Only one tryptophan lies within this binding site. It sits in a loop at one edge, an aromatic landmark with an aspartate close by, and the binder's first helix begins its run across the target beside it. The target is an HD domain-containing protein from Chromobacteriaceae, a family named for the histidine and aspartate residues that typically hold its catalytic metal. The binder is a minibinder of 65 residues.

Target sequence: MRQAIATLQQLYREHGARHYGEAVSQFDHAIQAATLARDAGCDDELTLAAFLHDVGHLLEHDGAQAMGGYGVMAHDKLARDYLLQQGFSPRLARLVGMHVEAKRYLCSVDPAYLAALSPASAATLGYQGGPMRADEADAFSRLPDLADILALRRLDEAAKDGGWSLDAADWVWPLMAAHLGSQRPAAWPA

Starting binder sequence: MRRERRRVKRFLEKLAEIFEVAIDHMKRNGGGSADREVIRKRMKKATERMWAAFQRRERRRRRRR

Backbone model:
């Protein structure tokens, strides 16, 4: 628990100021998404998922450039697996792990969404598998947590505001500690 | 503060639009209407919970000294 938070704090200290081709730094993106989730009344798991959803970019920044030199391919799945290993809830990790699939879904079923993607999101779509095929989108629409998955996607897109500077960012760490504390079962059932 | 409220309102409005897109997609695909009705109801309830939470925060802020 304390080790997981210390590691995450260090990752954001060392790499969070990078902009990776966006108007906002990685840390500003994370805290904007989390702050919007909190203010909108999302539960703690969705709020923390919003903060952590791009952590995969911080984990592999040195060499796992997937394609075209833009970010880590499957950064959402890398983040999901990392968060499970650190003791985060399965629901939180799953939401993070699905946020790229949510983009693929919306691009498949909503032409206006596809047309409105940021340049970075559009550039990476092809490396991520492109818009979902009809059978993929049908299966995705049946997910029991579809609403939360799409909400996280919307938080991701809203958190790119270069004119929104947040100076009260320390609240996320106690929230994370409380979450991790609540996840310590008598034994991990495997 | 006023900017915070506008950001939350815009987020909830855009989320409702996304949910309508998903609901329309479900209708076009037919099939398992009971399962899709459960998901549709969850989307509506999620939006209602977020609006209610937002309204409660607004009332508390208005009661400050």
């Amino acid at each position: 628990m304390r080790q997981a938070i210390a590691t995450l704090q260090q990752l954001y200290r060392e790499h969070g100021a990078r902009h990776y081709g966006e108007a906002v730094s990685q840390f500003d993106h994370a805290i904007q998404a989390a702050t919007l989730a909190r203010d909108a009344g999302c539960d703690d798991e969705l709020t923390l998922a919003a903060f952590l959803h791009d952590v995969g970019h911080l984990l592999e920044h040195d060499g796992a450039q997937a394609m075209g030199g833009y970010g880590v391919m499957a950064h959402d799945k890398l983040a999901r697996d990392y968060l499970l290993q650190q003791g985060f809830s399965p629901r939180l990790a799953r939401l993070v792990g699905m946020h790229v699939e949510a983009k693929r879904y919306l691009c498949s079923v909503d032409p206006a969404y596809l047309a409105a993607l940021s340049p970075a999101s559009a550039a990476t779509l092809g490396y991520q598998g492109g818009p979902m095929r009809a059978d993929e989108a049908d299966a995705f629409s049946r997910l029991p947590d579809l609403a939360d998955i799409l909400a996280l996607r919307r938080l991701d897109e809203a958190a790119k505001d270069g004119g929104w500077s947040l100076d009260a960012a320390d609240w996320v760490w106690p929230l994370m500690a409380a979450h991790l504390g609540s996840q310590r079962p008598a034994a991990w059932p495997a | 503060m006023r900017r915070e409220r506008r950001r939350v309102k815009r987020f909830l409005e855009k989320l409702a639009e996304i949910f309508e897109v998903a609901i329309d997609h479900m209708k076009r695909n037919g099939g398992g209407s009971a399962d899709r009705e459960v998901i549709r109801k969850r989307m509506k309830k999620a939006t209602e919970r977020m609006w209610a939470a937002f309204q409660r925060r607004e009332r508390r802020r208005r009661r400050r000294r």

The landmark is the target's Trp164, and its neighbor is Asp161. From there the binder's helix 1 passes Leu36, Ala40 and Arg154 of the target and reaches Tyr105, Val109 and Asp138. Helix 2 returns from Asp138 and Arg142, past Leu146 and Ala147, to Gly41 and Asp39. Every structure and every verdict on binding below comes from computation, and nothing here has been measured. Each trial alters the best design so far, called the parent, and a variant replaces the parent only if it is predicted to bind better.

## Trial 1: V8Y + H25L + I39L

What is modeled in this case is V8Y + H25L + I39L, and it appears to impair binding to the target severely, so the parent stays. In the parent, the binder's Val8 rests on the target's Asp39 and Ala40, His25 hydrogen-bonds to Tyr105 and packs against Val109 and Ala137, and Ile39 covers Arg142 and Leu146. The variant has no reliable predicted placement, so its new contacts cannot be read. One plausible factor is that leucine cannot replace the hydrogen bond of His25, but the three substitutions are not separated.

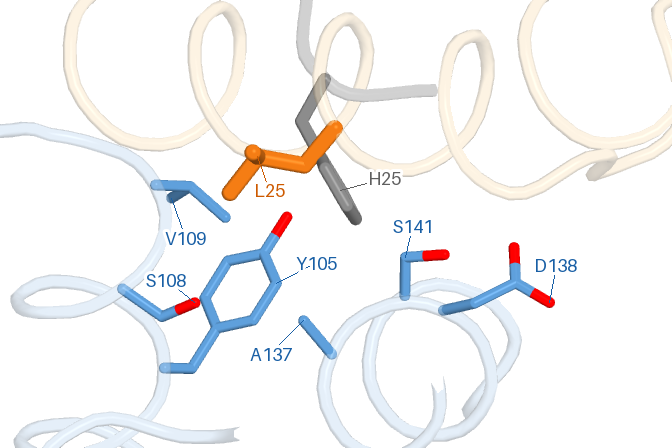
H25L laid onto the parent's pose, with the old side chain in gray, the new one in orange, and target residues including Tyr105, Val109 and Ala137 in blue. Each close-up shows one of several predicted models, with close polar atoms joined by dashes; some don't hold up in repeat predictions, and the text doesn't count them.

## Trial 2: E4R

Following E4R, binding to the target is predicted to be essentially unaltered, and the parent stays. Glu4, near the start of the binder's helix 1, lies close to the target's Asp39, a pairing of like charges. Arg4 packs against that same aspartate. Removing a repulsion might be expected to help, yet the contacts do not explain why no benefit appears.

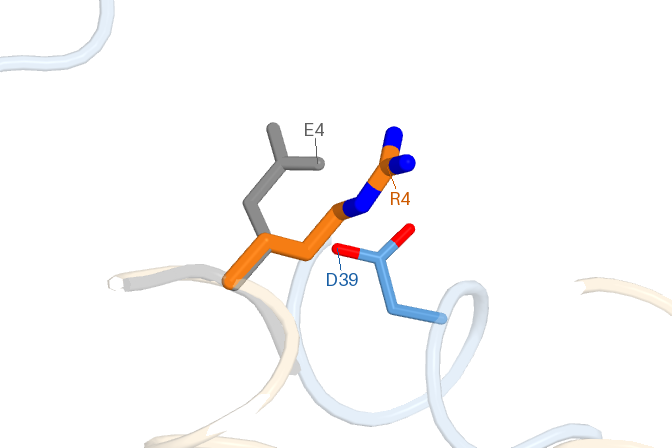
E4R beside the target's Asp39.

## Trial 3: K14Q + I39L + M50R

Variant K14Q + I39L + M50R, scored against the target: no appreciable change in predicted affinity, and the parent stays. Gln14 still packs on the target's Arg154 and adds a hydrogen bond to it. Leu39 keeps Leu146 but gives up Arg142. Arg50 stays against Cys42 and forms a salt bridge with Asp148, as expected of opposite charges. The binder's Arg36 also moves out of the neighborhood of Arg142. The gains and losses may offset one another, though the set cannot show what each substitution contributes.

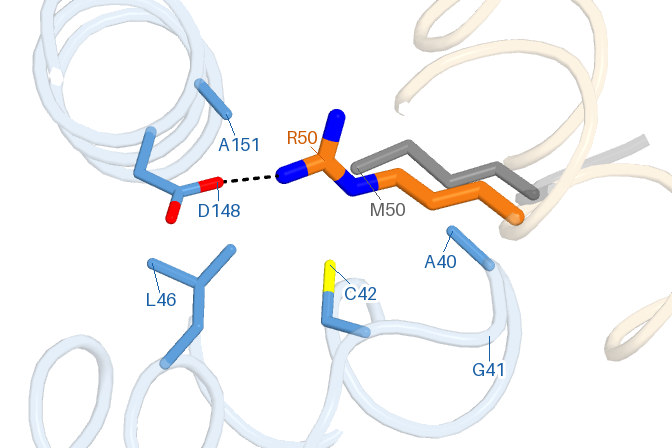
M50R near the target's Cys42 and Asp148.

## Trial 4: I18S

In the I18S variant, the binder's predicted hold on the target is about the same, and the parent stays. Ile18 sits mid-helix 1 against the target's Leu106, Leu150 and Arg154. Ser18 is small and polar. It gives up both leucines and hydrogen-bonds to Arg154 instead. Around it, the binder's Leu15 gains contact with Leu150 and Arg154, and Ala22 with Tyr105, while His25 no longer packs on Tyr105. The neighbors' new contacts may make up for the lost nonpolar surface.

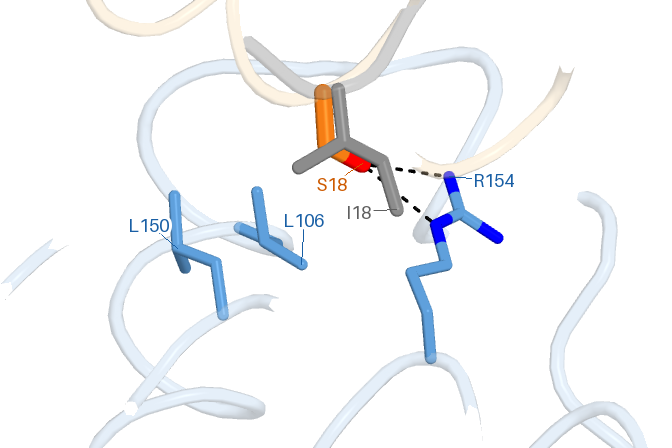
I18S facing the target's Leu106, Leu150 and Arg154.

## Trial 5: R57K

What is modeled in this case is R57K, and it appears to leave binding to the target nearly unaffected, so the parent stays. Arg57, late in the binder's helix 2, uses its side chain to hydrogen-bond to the backbone of the target's Asp39. It also packs on that residue and lies near the like-charged Arg38. Lys57 keeps the hydrogen bond but loses the packing and the closeness to Arg38. Lysine is also positively charged and can still hydrogen-bond, which probably explains the tolerance.

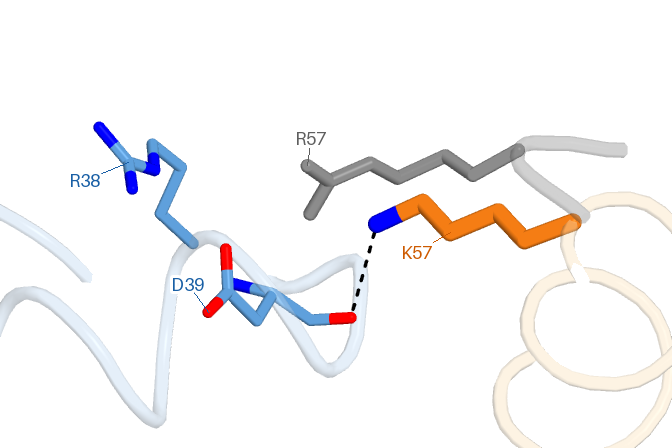
R57K near the target's Arg38 and Asp39.

## Trial 6: R7I + H25A + M43D

Following R7I + H25A + M43D, binding to the target is predicted to be greatly reduced, and the parent stays. Arg7 forms a salt bridge with the target's Asp161 and lies on Trp164. His25 holds Tyr105, and Met43, in the middle of helix 2, packs on Leu146 and Ala147. No trustworthy pose emerges for the variant. A charged aspartate is a poor match for the nonpolar surface under Met43, which may contribute, but the blame cannot be assigned from this trial alone.

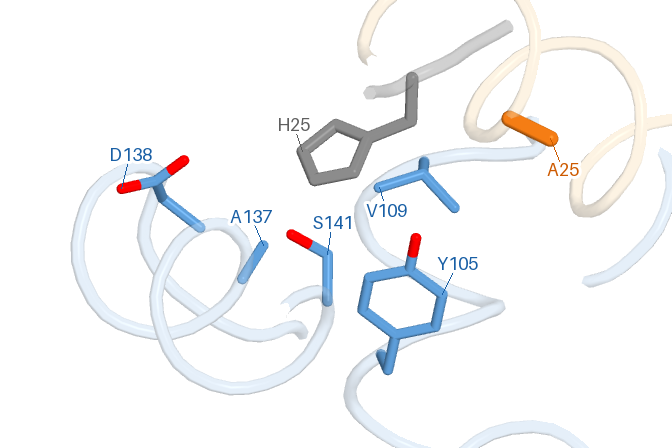
H25A laid onto the parent's pose, near the target's Tyr105, Val109 and Ala137.

## Trial 7: F11Y + K14R + F19Y

Variant F11Y + K14R + F19Y, scored against the target: a large loss in predicted affinity, and the parent stays. Phe11 fills a patch formed by the target's Leu36, Ala40, Arg154 and Leu155. Lys14 lies on Arg154, and Phe19 packs on Ala147 and Leu150. The model finds no dependable position for the variant. Both tyrosines bring a polar hydroxyl to largely nonpolar surroundings, a possible cause that the grouped substitutions leave open.

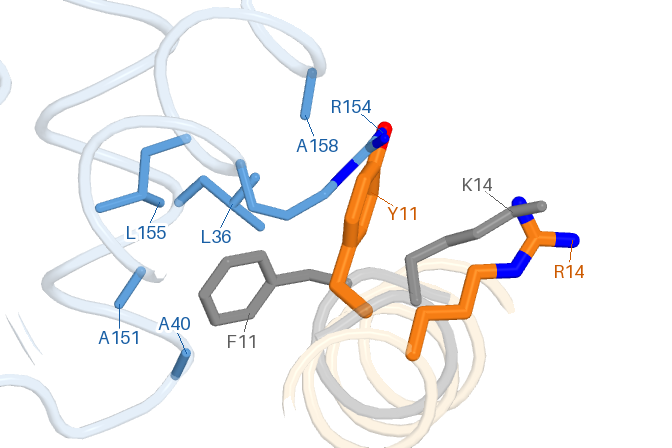
F11Y and K14R laid onto the parent's pose, near the target's Leu36, Arg154 and Leu155.

## Trial 8: R7V

In the R7V variant, the binder's predicted hold on the target is practically unchanged, and the parent stays. Val7 cannot form the salt bridge that Arg7 makes with the target's Asp161, but it still packs on Trp164 and adds Leu36. Meanwhile the binder's Arg3 pairs with Asp161 and reaches Trp164, and Val8 also touches Leu36. The likely reason for the tolerance is that a nearby arginine takes over the lost charge pairing.

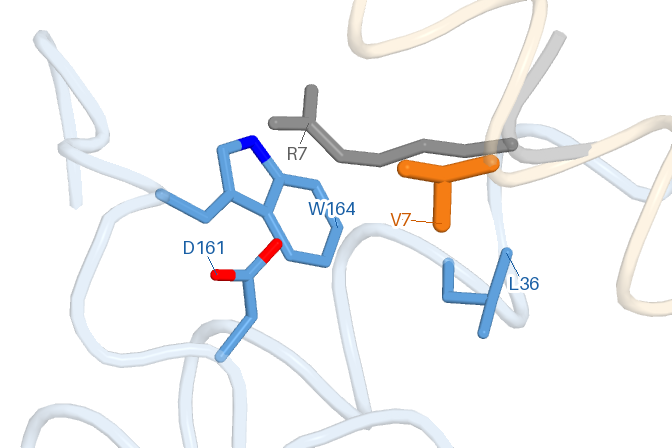
R7V near the target's Leu36, Asp161 and Trp164.

## Trial 9: I39Y

What is modeled in this case is I39Y, and it appears to impair binding to the target severely, so the parent stays. Ile39, early in the binder's helix 2, packs on the target's Arg142 and Leu146. With tyrosine there, the prediction no longer settles on a confident arrangement. Tyrosine is much bulkier than isoleucine and may not fit. Leucine, close to isoleucine in size, is at least compatible with an unchanged prediction in Trial 3.

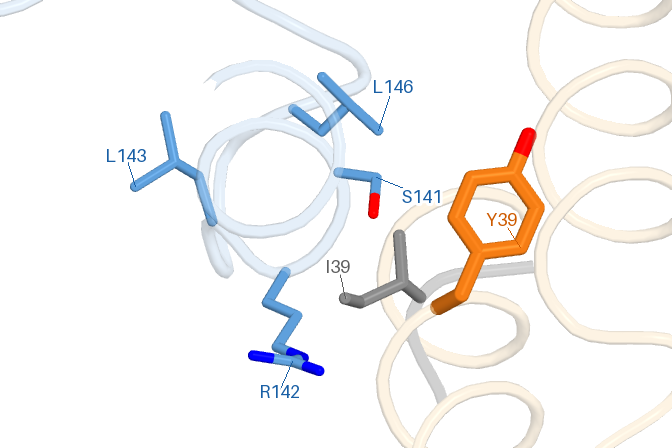
I39Y laid onto the parent's pose, near the target's Arg142 and Leu146.

## Trial 10: V8T + F11L + N29K

Following V8T + F11L + N29K, binding to the target is predicted to be greatly reduced, and the parent stays. Val8 packs on the target's Asp39 and Ala40, Phe11 on Leu36, Ala40, Arg154 and Leu155, and Asn29, near the end of helix 1, hydrogen-bonds to Asp138. The variant's placement is too uncertain to interpret. Leucine lacks the broad aromatic ring of Phe11 and may fill its patch less well, but the other two substitutions could matter as much.

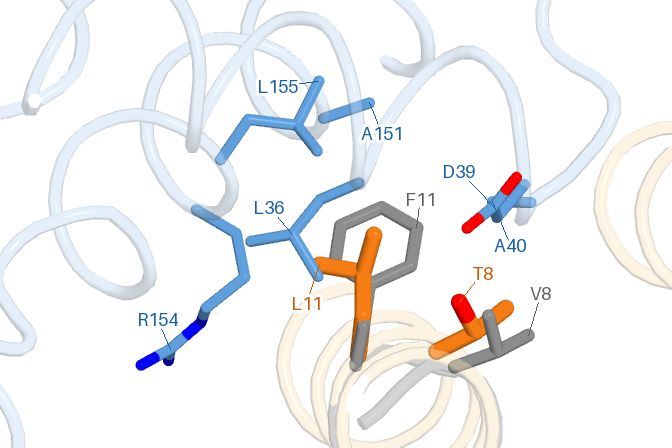
V8T and F11L near the target's Asp39, Ala40 and Leu155.

## Trial 11: F11Y

Variant F11Y, scored against the target: a large loss in predicted affinity, and the parent stays. This is one of the substitutions from Trial 7, now alone. Phe11 has the same contacts as before, with Leu36, Ala40, Arg154 and Leu155 of the target, and again no confident pose is available for Tyr11. The two side chains differ by one hydroxyl, so an added polar group in a mostly nonpolar patch is the likely problem. F11Y is therefore enough by itself to account for a loss as large as that in Trial 7.

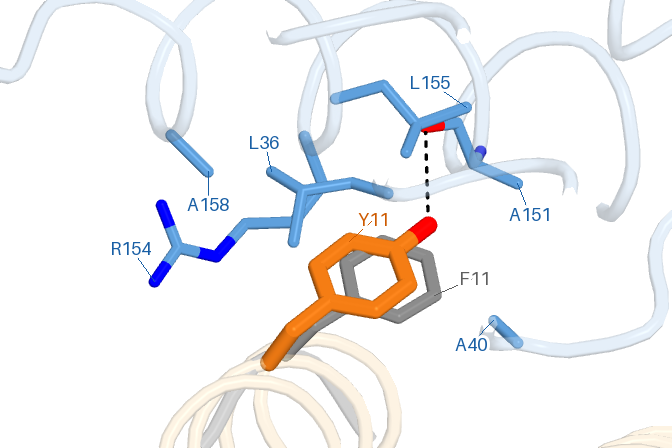
F11Y near the target's Leu36, Ala40 and Leu155.

## Trial 12: F19L + A22I + R57E

In the F19L + A22I + R57E variant, the binder's predicted hold on the target is far weaker, and the parent stays. Leu19 loses the steady contact that Phe19 has with the target's Ala147 and Leu150. Ile22 packs on Tyr105, where Ala22 makes only marginal contact. Glu57 keeps none of Arg57's contacts. The whole pose shifts: Phe11 gains Ala151, while Lys14 leaves Arg154 and His25 leaves Tyr105. Glutamate's negative charge suits the surroundings of Asp39 poorly, which may contribute, but the trial does not isolate it.

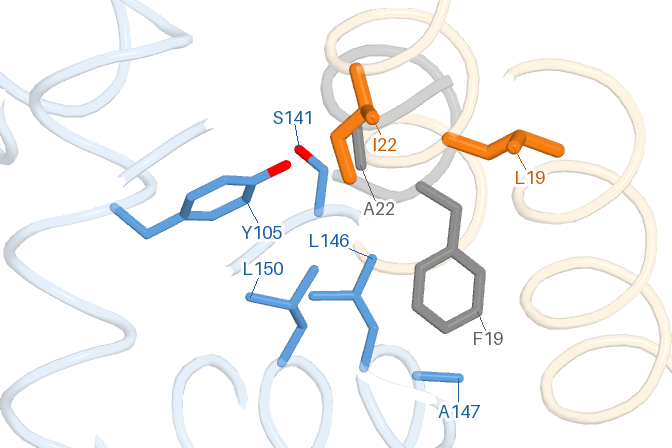
F19L and A22I near the target's Tyr105, Ala147 and Leu150.

## Trial 13: K14R + N29G + M43E

What is modeled in this case is K14R + N29G + M43E, and it appears to impair binding to the target severely, so the parent stays. Arg14 still packs on the target's Arg154, now as a close pair of like charges. Gly29 has only a faint contact with Asp138, and His25 turns from Tyr105 to hydrogen-bond with Asp138. Glu43 makes only slight contact with Leu146 and Ala147, where Met43 packs firmly. A charged side chain against that nonpolar surface is a plausible contributor, as with aspartate in Trial 6, though neither trial tests position 43 alone.

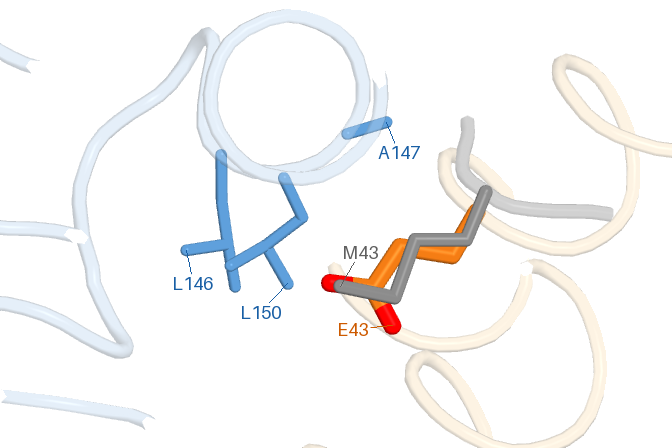
M43E near the target's Leu146 and Ala147.

## Trial 14: A53M

Following A53M, binding to the target is predicted to be enhanced, and this variant becomes the new parent. Ala53, toward the end of the binder's helix 2, only grazes the target's Gly41. Met53 packs against it, and elsewhere Arg36 gains a hydrogen bond to Ser141. The longer nonpolar side chain probably covers surface that alanine is too short to reach.

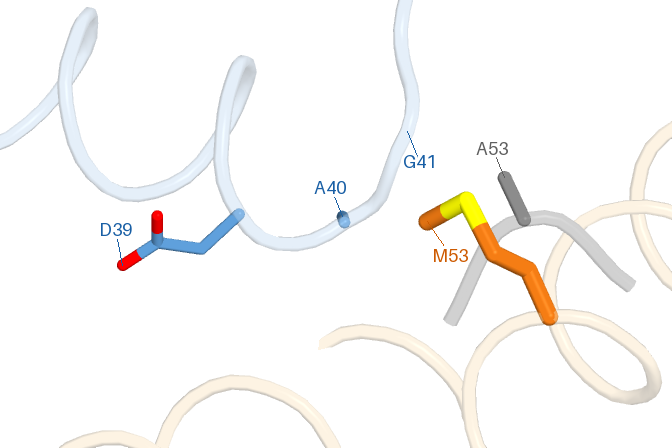
A53M near the target's Ala40 and Gly41.

## Trial 15: R42I

Variant R42I, scored against the target: a large loss in predicted affinity, so the parent carrying A53M stays. Arg42, in the binder's helix 2, uses its side chain to hydrogen-bond to the backbone of the target's Pro144. No pose can be trusted for the variant. Isoleucine's side chain cannot form a hydrogen bond, which is the simplest explanation, although one lost contact hardly accounts for so large an effect.

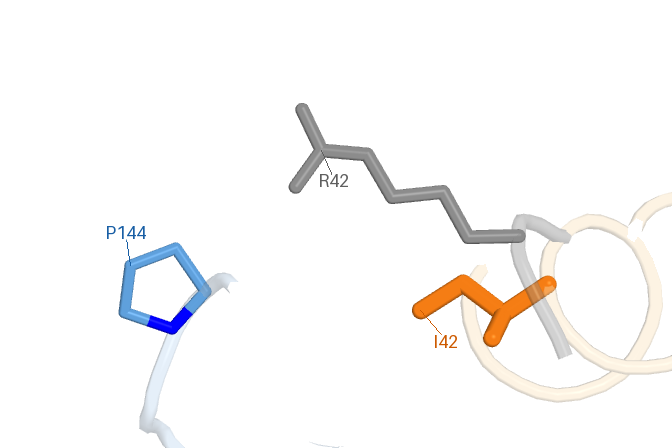
R42I laid onto the parent's pose, near the target's Pro144.

## Trial 16: K14D + R42K + A46M

In the K14D + R42K + A46M variant, the binder's predicted hold on the target is stronger, and this variant becomes the new parent, with A53M retained. Asp14 packs on the target's Arg154 and forms a salt bridge with it. Lys42 keeps the hydrogen bond to the backbone of Pro144. Met46 packs on Ala147 and Asp148, where Ala46 has no steady contact, and Met50 now packs on Cys42. The opposite charges at Asp14 and Arg154 offer one likely source of the gain, but Met46 may contribute too.

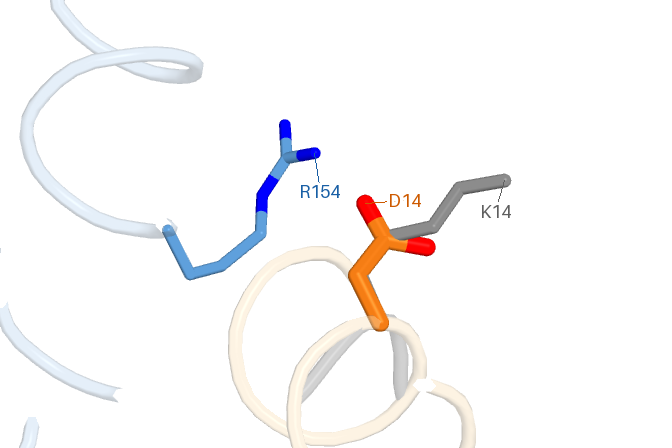
K14D facing the target's Arg154.

## Trial 17: R7I

What is modeled in this case is R7I, and it appears to leave binding to the target nearly unaffected, so the parent stays. Ile7 gives up the salt bridge with the target's Asp161, keeps Trp164 and adds Leu36. As in Trial 8, the binder's Arg3 takes up the pairing with Asp161 and packs on Trp164, while Val8 reaches Leu36. The same compensation by Arg3 is the likely reason.

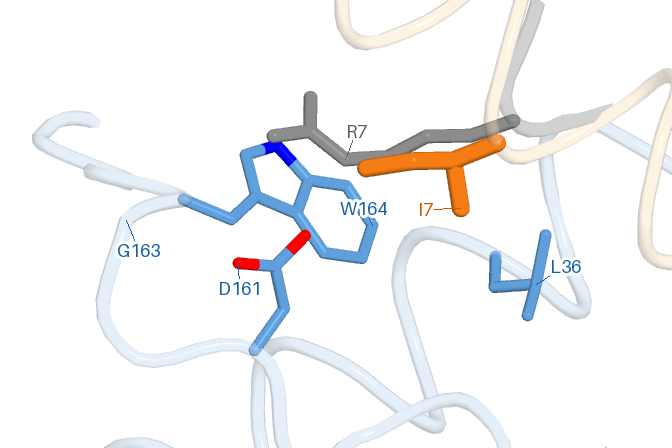
R7I near the target's Leu36, Asp161 and Trp164.

## The final design

The best design is the variant from Trial 16, which carries K14D, R42K, A46M and A53M. It is predicted to bind far better than the starting design, and its modeled interface is confident.

Final binder sequence: MRRERRRVKRFLEDLAEIFEVAIDHMKRNGGGSADREVIRKKMKKMTERMWAMFQRRERRRRRRR

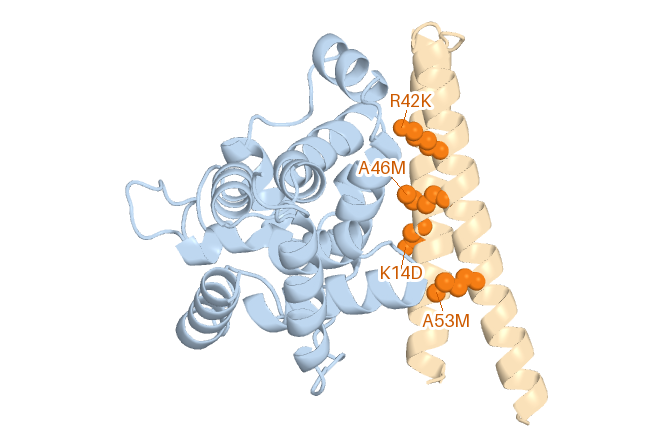
The whole final complex, with the target in pale blue, the binder in pale orange, and the side chains that differ from the start as orange spheres.

## What this target wants from a binder

The predictions favor a nonpolar core with well-placed polar contacts around it. Position 11 is the clearest case: phenylalanine suits the patch around the target's Leu36 and Leu155, tyrosine alone is predicted to be very harmful, and leucine appears only in a losing group. Position 39 favors a compact nonpolar side chain. Isoleucine serves well, leucine has mixed results in groups, and tyrosine is best avoided.

On helix 2, methionine at position 53 is supported by a trial of its own, while methionine at 46 is supported only as part of a group. Position 43 probably wants to stay nonpolar, since both acidic replacements fall in losing groups. Position 42 needs a side chain that can hydrogen-bond to the backbone of the target's Pro144, as arginine and lysine do and isoleucine cannot.

Charge matters opposite the target's Arg154. Aspartate at position 14 belongs to a winning group, glutamine to a neutral one, and arginine only to losing ones. At position 57, lysine can stand in for arginine near Asp39, whereas glutamate is a risk seen only in a group. His25, Phe19, Val8 and Asn29 are best kept for now, because every replacement tried falls in a losing group, though none is tested alone.

Other positions are more forgiving. Position 7 accepts arginine, valine or isoleucine while Arg3 is there to pair with Asp161, and single changes at positions 4 and 18 make little predicted difference.